Student: What is the target?

Tutor: It is a bacterial protein containing a cupredoxin domain.

Target sequence: MDPMSFWKMVAGIAFIAGIFWFFYFRGRSGRVLPREERKLQQFESKLKNGLLEPAEYEIRVGHPVQWLIHRFDSEPDDEIFEINELSIHELLPGGHTTIIAFLPEKKGRFKIVLGAEREAGLVKIS

The site combines a face of beta strands, neighboring loops and a hydrophobic stretch near the N-terminus. All structures and binding outcomes here come from computation, and none from measurement.

Student: Our starting design is a 63-residue minibinder with two helices: DEEFLEELEIAMTEEHIEFRKIVRELREKGIITAEEAEKAKKFYNELALKFYYFIQFLRRRLQ

Predicted starting complex, target first:
């Protein structure tokens, strides 16, 4: 195990602990949003053979989303993933899982674009 | 308990959202390059994945 991998692991744990402490402290002292009304929307997708499965998604406005995209293709090295109306522009490394986190703030039906031009799916936000 | 884990996941996701906003602002202001922004996002993604899987591990242990 090289030293860089070790330091990445140590730094990651410390970063998570810091976020947890800071966010909980802020939440207790400054946040006024009702917690019981926010629900995390988690889902997973597979990107294989240039196709997104499932291709259609339904999510609720106002609730945070954690979207895991498992990319099984290795070519291209980085796939461009975009939902322009939601200001989502991400590079998906081949053979890796990427988390996209966002808060949907507007209702509508929005196209998922891969490779900057290929319509690969649809997100319905209601 | 399970409620605590849910709150933790929500908190982590909200921090991830804030992280993305900060990176975008730094990029728009020219404080960081596109390469630096991508490296930061890749680093954060690895952390977020480890946290996600750790929470799933804990959920299985609590069930």
């Amino acid at each position: 195990m090289d030293p860089m991998s070790f330091w990445k692991m140590v730094a990651g744990i410390a970063f998570i602990a810091g976020i947890f402490w800071f966010f909980y402290f802020r939440g207790r002292s400054g946040r006024v949003l009702p917690r019981e009304e926010r629900k995390l929307q988690q889902f997973e997708s597979k990107l294989k053979n240039g196709l997104l499965e499932p291709a259609e998604y339904e999510i609720r406005v106002g609730h945070p989303v954690q979207w895991l995209i498992h990319r099984f293709d290795s070519e291209p090295d980085d796939e461009i993933f975009e939902i322009n109306e939601l200001s989502i522009h991400e590079l998906l490394p081949g053979g890796h899982t990427t988390i996209i986190a966002f808060l949907p703030e507007k209702k509508g039906r929005f196209k998922i674009v891969l490779g900057a031009e290929r319509e690969a799916g649809l997100v319905k936000i209601s | 308990d399970e409620e605590f884990l849910e709150e933790l996941e929500i908190a982590m996701t909200e921090e991830h959202i804030e992280f993305r906003k900060i990176v975008r602002e730094l990029r728009e202001k020219g404080i960081i390059t596109a390469e630096e922004a991508e490296k930061a996002k890749k680093f954060y993604n690895e952390l977020a994945l480890k946290f996600y899987y750790f929470i799933q591990f804990l959920r299985r242990r609590l069930q």

In its first helix, Glu9 touches target Leu40 and hydrogen-bonds to Gln42, while Ile17 rests on target Ala101, Phe102 and Leu103. In the second, Leu49 meets target Thr97 and Ile99. What do E9H, I17F and L49T do?

Tutor: This mutant scores far below the start and has no reliable pose. Losing a hydrogen bond while resizing two packed side chains may be too disruptive, though no single culprit can be identified.

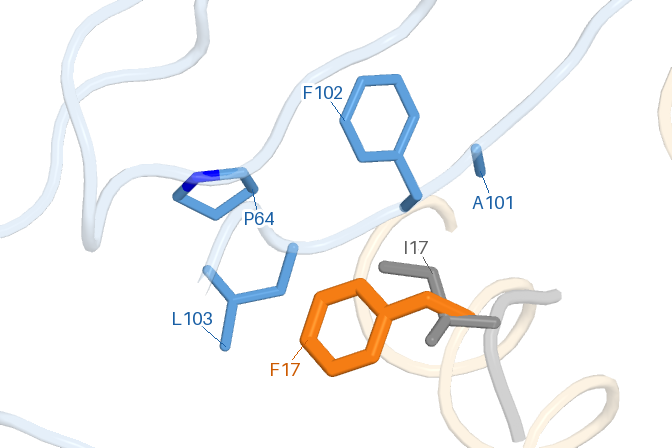
I17F near target Pro64, Ala101, Phe102 and Leu103, with the old side chain gray, the new one orange and target residues blue. The close-ups each come from a single predicted structure, whose polar contacts are dashed; the text follows the consensus of the predictions, so the two can differ.

Student: What about K41L, Y44I and L49F? Binder Lys41 forms a salt bridge with target Glu90, Tyr44 lies on target Phe15 and Ile19, and Leu49 on Thr97 and Ile99.

Tutor: They bring a large predicted loss, and the binder's placement becomes uncertain. Leucine cannot keep the salt bridge, which may contribute.

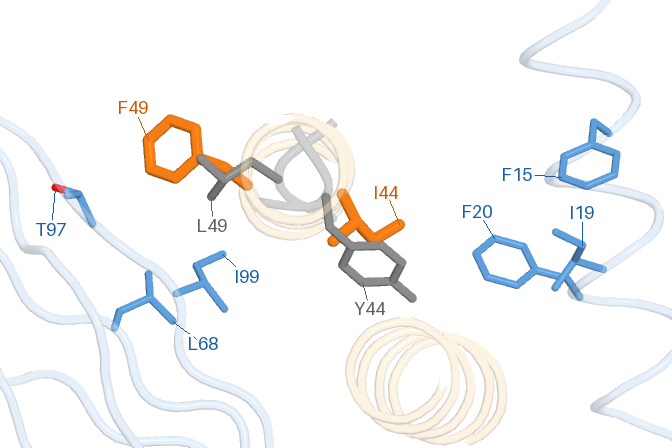
L49F and Y44I, with target Phe15, Ile19, Leu68, Thr97 and Ile99.

Student: Take A11L, R20K and Y52W. Binder Ala11 touches target Phe23, Arg20 pairs with target Glu90 and bonds to Ala101's backbone, and Tyr52 hydrogen-bonds to target Glu44 while touching Leu68.

Tutor: The combination is predicted to impair binding. The pose shifts and Leu11 finds no stable partner. Lys20 keeps both polar links, but Trp52 only packs against target Glu44 and Leu68, suggesting that the tyrosine hydroxyl is useful.

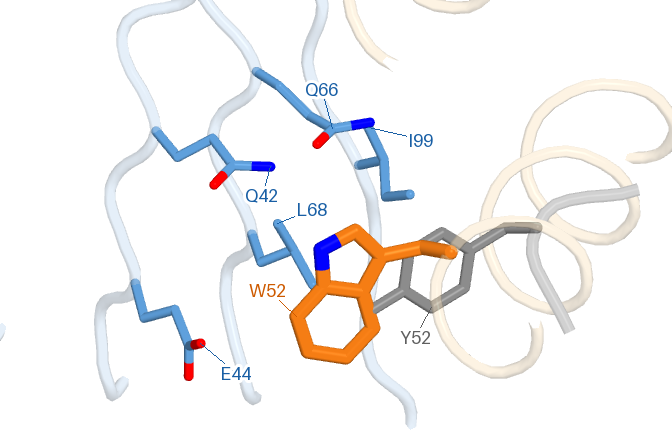
Y52W beside target Glu44 and Leu68.

Student: And T13L, H16F and F51T? Binder Thr13 contacts target Leu40, His16 contacts Ile99 and Ala101, and Phe51 contacts Ile16.

Tutor: These are computed to be strongly unfavorable, leaving no trustworthy pose. The larger side chains at binder positions 13 and 16 might crowd the target.

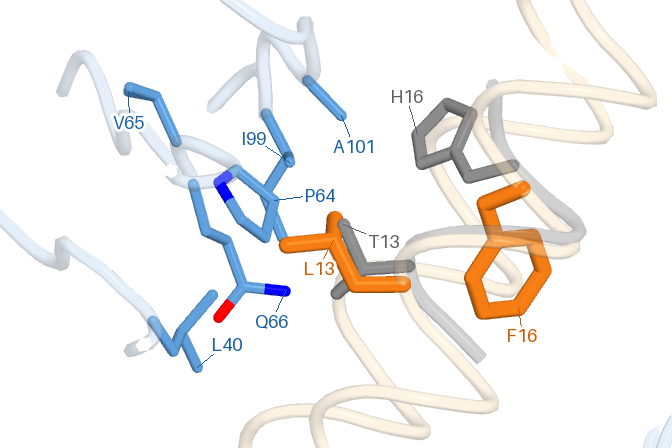
T13L and H16F, with target Leu40, Gln66, Ile99 and Ala101.

Student: How do E9Y, H16V and E46D fare? Binder Glu9 meets target Leu40 and Gln42, His16 meets Ile99 and Ala101, and Glu46 has no regular partner.

Tutor: They score far below the start, with no dependable placement. I suspect positions 9 and 16, since both replace interface residues.

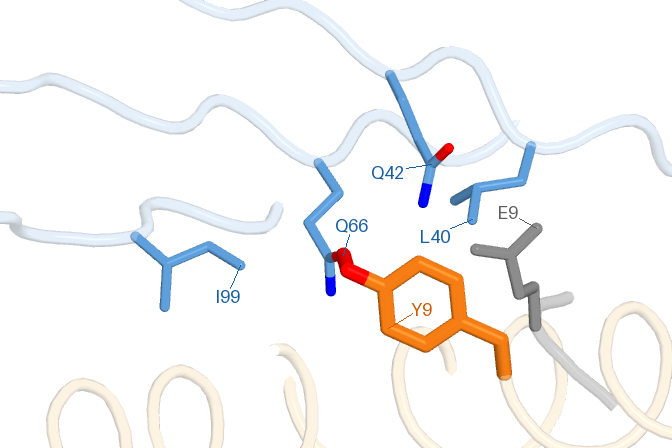
E9Y near target Leu40 and Gln42.

Student: Consider K42D, N45M and L47R. Binder Lys42 grazes target Asp78 and Pro93, Asn45 hydrogen-bonds to the backbone of target Thr97 and Ile99, and Leu47 touches Gly12 and Phe15.

Tutor: That is a predicted loss. Asp42 and Arg47 make no lasting contact. Met45 packs against target Thr98 and Ile99, but lacks the amide that can pair with a strand's exposed backbone, a plausible cost.

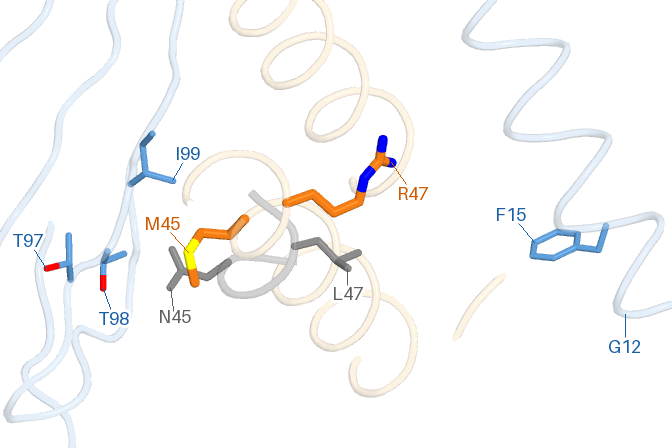
N45M and L47R, with target Gly12, Phe15, Thr97, Thr98 and Ile99.

Student: What of E9W, E14Y and Y44M? Binder Glu9 bonds to target Gln42, Glu14 forms salt bridges with Arg31 and Arg38, and Tyr44 touches Phe15 and Ile19.

Tutor: They are predicted to impair binding severely, and no convincing pose emerges. Glu9 replacement recurs in the large losses, though always alongside other substitutions.

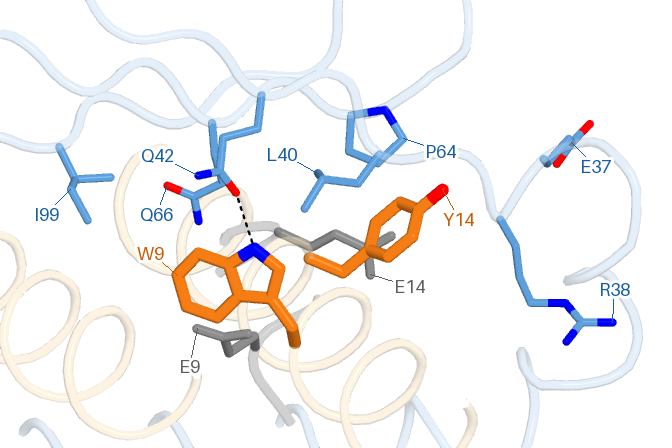
E9W and E14Y near target Arg38, Leu40, Gln42 and Pro64.

Student: Now E15K, H16E and A48S. Binder Glu15 rests on target Ile19 and Phe23, His16 on Ile99 and Ala101, and Ala48 brushes Ile99.

Tutor: The mutant scores below the start. Lys15 only skims target Tyr24, and Ser48 still brushes Ile99. Glu16 keeps target Ala101 but loses Ile99, and binder Asn45 loses its bond to Thr97. A carboxylate may suit that nonpolar patch poorly.

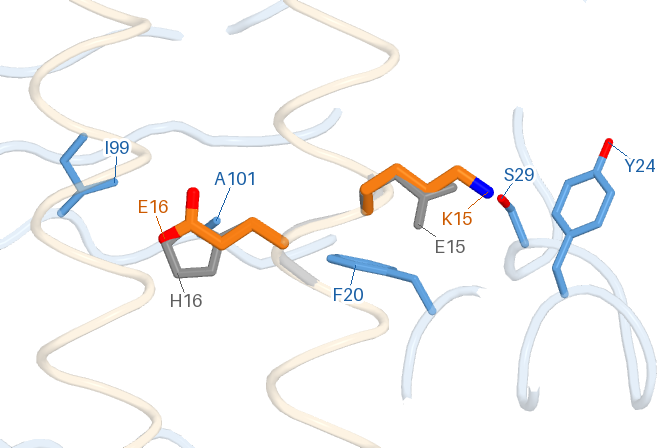
E15K and H16E with target Tyr24, Ile99 and Ala101, the old binder overlaid on the new pose.

Student: What happens with I17L, R24K and R59F? Binder Ile17 packs against target Ala101, Phe102 and Leu103, while Arg24 and Arg59 lightly touch target Ser87 and Gln42, respectively.

Tutor: They are computed to be unfavorable. Leu17 keeps the same partners, Lys24 and Phe59 have none, and binder Leu47 leaves target Gly12. These small differences offer no clear explanation.

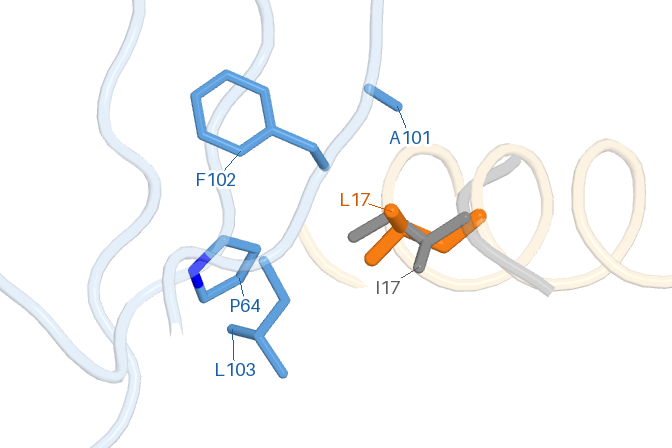
I17L against target Pro64, Ala101, Phe102 and Leu103.

Student: And L8I, A11V and E38F? Binder Leu8 touches target Phe20, Ala11 touches Phe23, and Glu38 touches Leu91.

Tutor: Predicted binding is essentially unchanged, so the start remains the running best. Phe38 keeps target Leu91, Ile8 loses contact and Val11 just reaches Phe20. Packing on the target's N-terminal stretch may be dispensable.

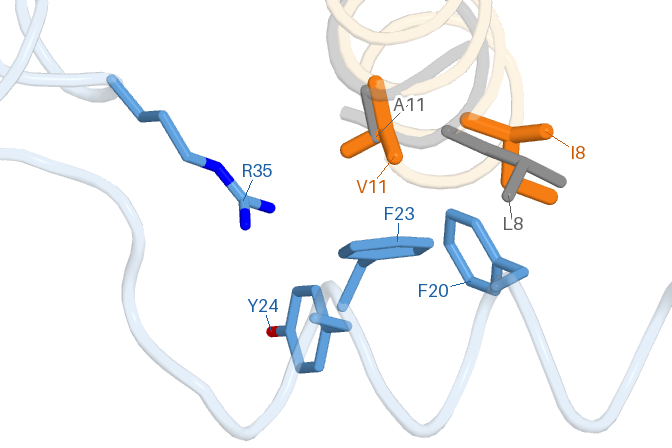
A11V and L8I near target Phe20 and Phe23.

Student: How about T13V, E15K and I22T? Binder Thr13 sits on target Leu40, Glu15 on Ile19 and Phe23, and Ile22 has no consistent contact.

Tutor: They give a predicted gain, and this mutant becomes the running best. Val13 touches target Leu40 and Gln66, while Lys15 and Thr22 lack steady partners. Valine swaps a hydroxyl for a methyl, perhaps suiting Leu40 without the bulk of the earlier leucine, but its share is not isolated.

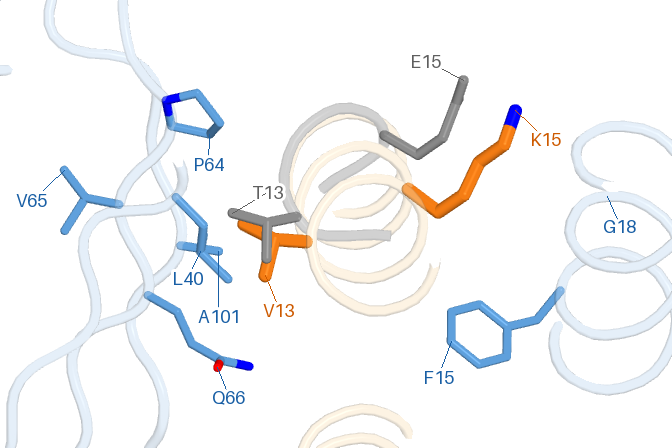
T13V and E15K, with target Phe15, Leu40 and Gln66.

Student: On that background, what do I10Y, E14L and R20S do? Binder Ile10 now touches target Arg38, Glu14 pairs with that arginine, and Arg20 engages target Glu90 and Ala101.

Tutor: They are predicted to improve binding, and all three carry forward. Tyr10 spreads across target Arg38, Lys39 and Pro64, Leu14 also meets Pro64, and Ser20 loses contact. Broader packing on the loops appears to outweigh the two lost salt bridges.

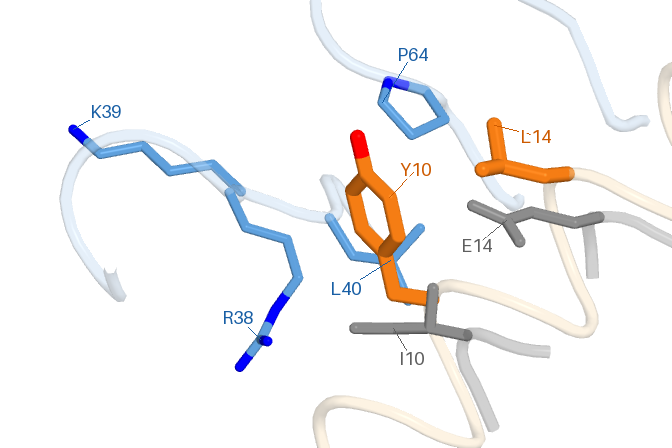
I10Y and E14L against target Arg38, Lys39, Leu40 and Pro64.

Student: Take E6D, E36F and E38K. Binder Glu6 pairs with target Arg35, Glu36 has no stable partner, and Glu38 grazes target Leu91.

Tutor: The mutant scores level with the running best and is not kept. Asp6 and Phe36 make no steady contact, but binder Glu3 picks up target Arg35 and Lys38 pairs with target Asp78. These salt bridges may simply offset the lost one.

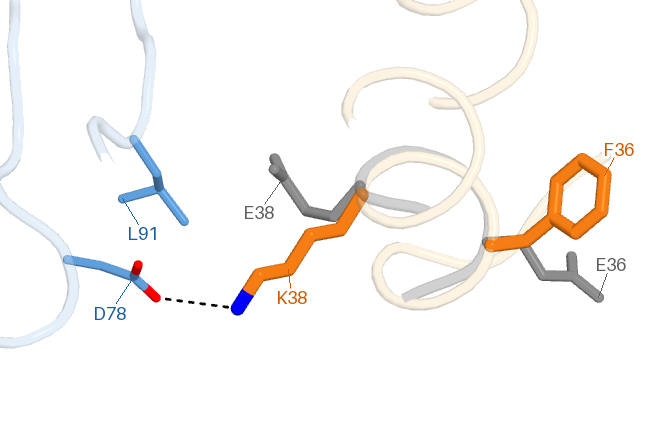
E38K and E36F with target Asp78 and Leu91, the old binder overlaid on the new pose.

Student: What about L8I, L14F and Y44I? Binder Leu8 currently touches target Phe23, Leu14 touches Pro64, and Tyr44 has no regular contact.

Tutor: They score below the running best. Neither isoleucine engages the target. Phe14 reaches target Pro64 and Leu103, but the pose shifts, breaking binder Lys41's salt bridge to Glu90 and Asn45's bond to Thr97. The larger ring may displace the binder.

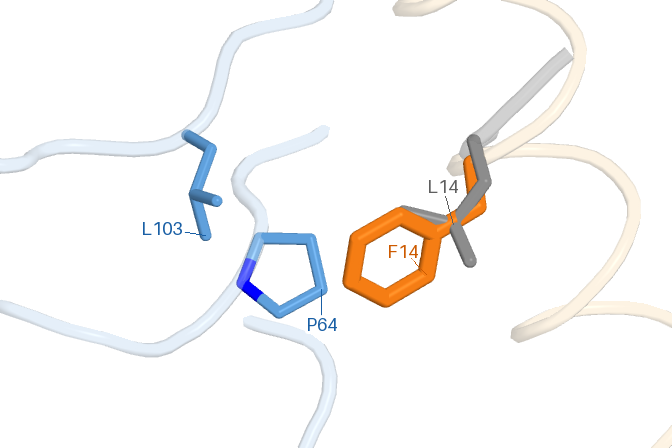
L14F beside target Pro64 and Leu103.

Student: And A11D, A40L and F51H? Binder Ala11 and Ala40 have no steady partners here, and Phe51 skims target Ile19.

Tutor: These are computed to be favorable, giving a new running best. In a shifted pose, Leu40 of the binder reaches target Ile13, Asp11 brushes target Arg31, His51 has no lasting contact, and binder Glu3 pairs with target Arg38. Both the added hydrophobic contact and the charge pairing could help.

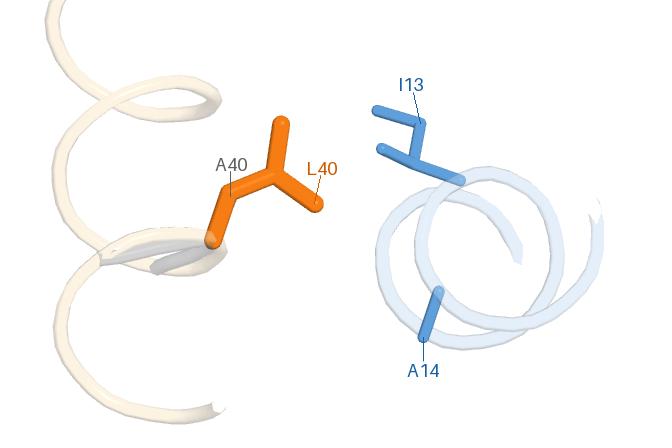
A40L near target Ile13 and Ala14, the old binder overlaid on the new pose.

Student: How do E18V, R27N and L58G fare? None of binder Glu18, Arg27 or Leu58 consistently touches the target.

Tutor: They are computed to be about neutral and are not retained. The replacements also stay off the target. The pose moves and binder Glu3 loses target Arg38, so that bridge seems inessential.

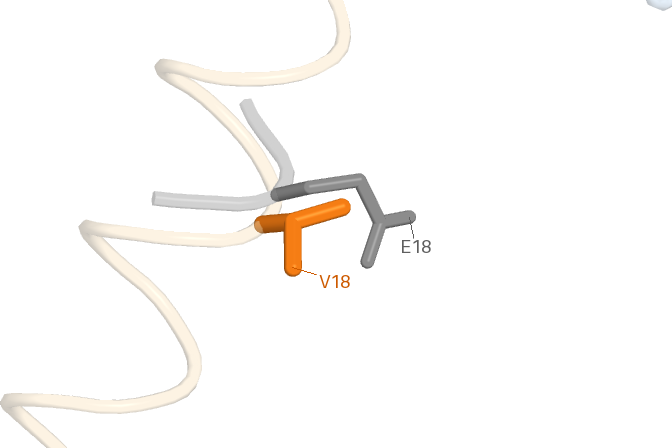
E18V, with no target residue close enough to draw.

Student: Consider L14W, E38L and N45L. Binder Leu14 touches target Pro64, Glu38 touches Leu91, and Asn45 bonds to the backbone of Thr97 and Ile99.

Tutor: The result is a predicted loss. The pose shifts, Trp14 contacts target Arg31, Pro64 and Leu103, and Leu38 loses contact. Leu45, like methionine earlier, packs on target Thr98 and Ile99 without hydrogen bonding. Extra packing apparently fails to compensate.

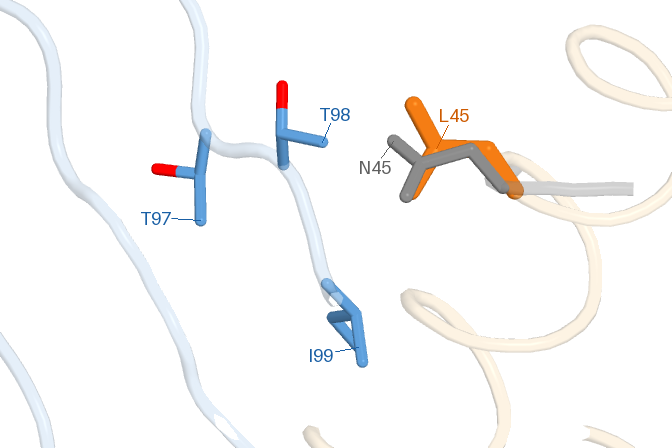
N45L against target Thr97, Thr98 and Ile99.

Student: What do E9T, H16Q and E35F do? Binder Glu9 meets target Leu40 and Gln42, His16 rests on Ile99 and Ala101, and Glu35 has no stable partner.

Tutor: They score far below the running best. Thr9 keeps target Leu40 but loses the Gln42 bond. Gln16 touches target Ala101 and bonds to Ile99's backbone, while Phe35 stays unengaged. The pose shifts, trading three salt bridges for one. Glu9 and His16 may help hold the binder in register.

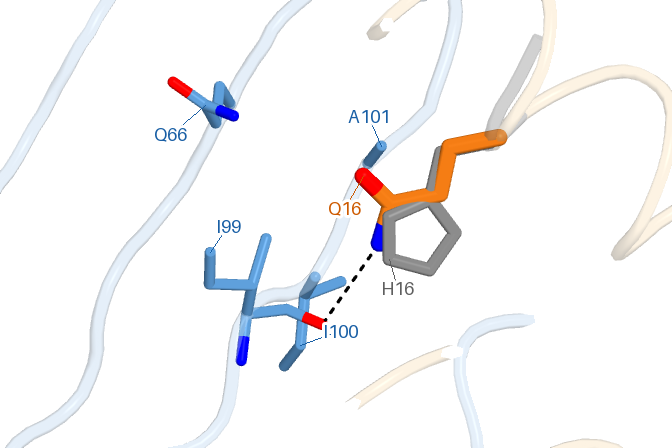
H16Q with target Ile99 and Ala101, the old binder overlaid on the new pose.

Student: Which design is best overall?

Tutor: The one combining T13V, E15K and I22T with I10Y, E14L and R20S, plus A11D, A40L and F51H. It scores far above the start, with a confidently predicted interface.

Its sequence is: DEEFLEELEYDMVLKHIEFSKTVRELREKGIITAEEAEKLKKFYNELALKHYYFIQFLRRRLQ

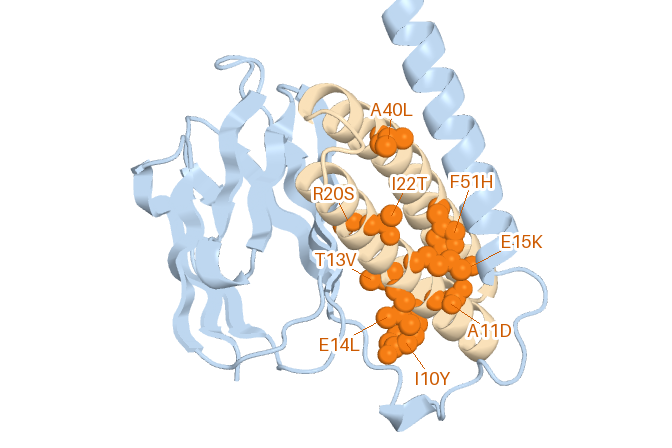
The final complex, with the target pale blue, the binder pale orange and side chains that differ from the start as orange spheres.

Student: What does this target want from a binder?

Tutor: Along the strands, the predictions favor keeping binder Glu9 bonded to target Gln42, His16 on Ile99 and Ala101, and Asn45's amide on the backbone of Thr97 and Ile99. They also favor positive Lys41 opposite target Glu90, Tyr52's hydroxyl at Glu44, and aliphatic Ile17 and Leu49 on the nonpolar patches around Leu103 and Ile99.

The predicted gains accompany well-sized packing groups: binder Tyr10 across target Arg38, Lys39 and Pro64, compact Val13 on target Leu40, Leu14 on Pro64, and binder Leu40 on target Ile13.

The predictions argue against replacing binder Glu9 or His16, putting aromatic rings at position 14, or making position 45 hydrophobic. Since every mutant combines substitutions, each of these preferences remains an inference.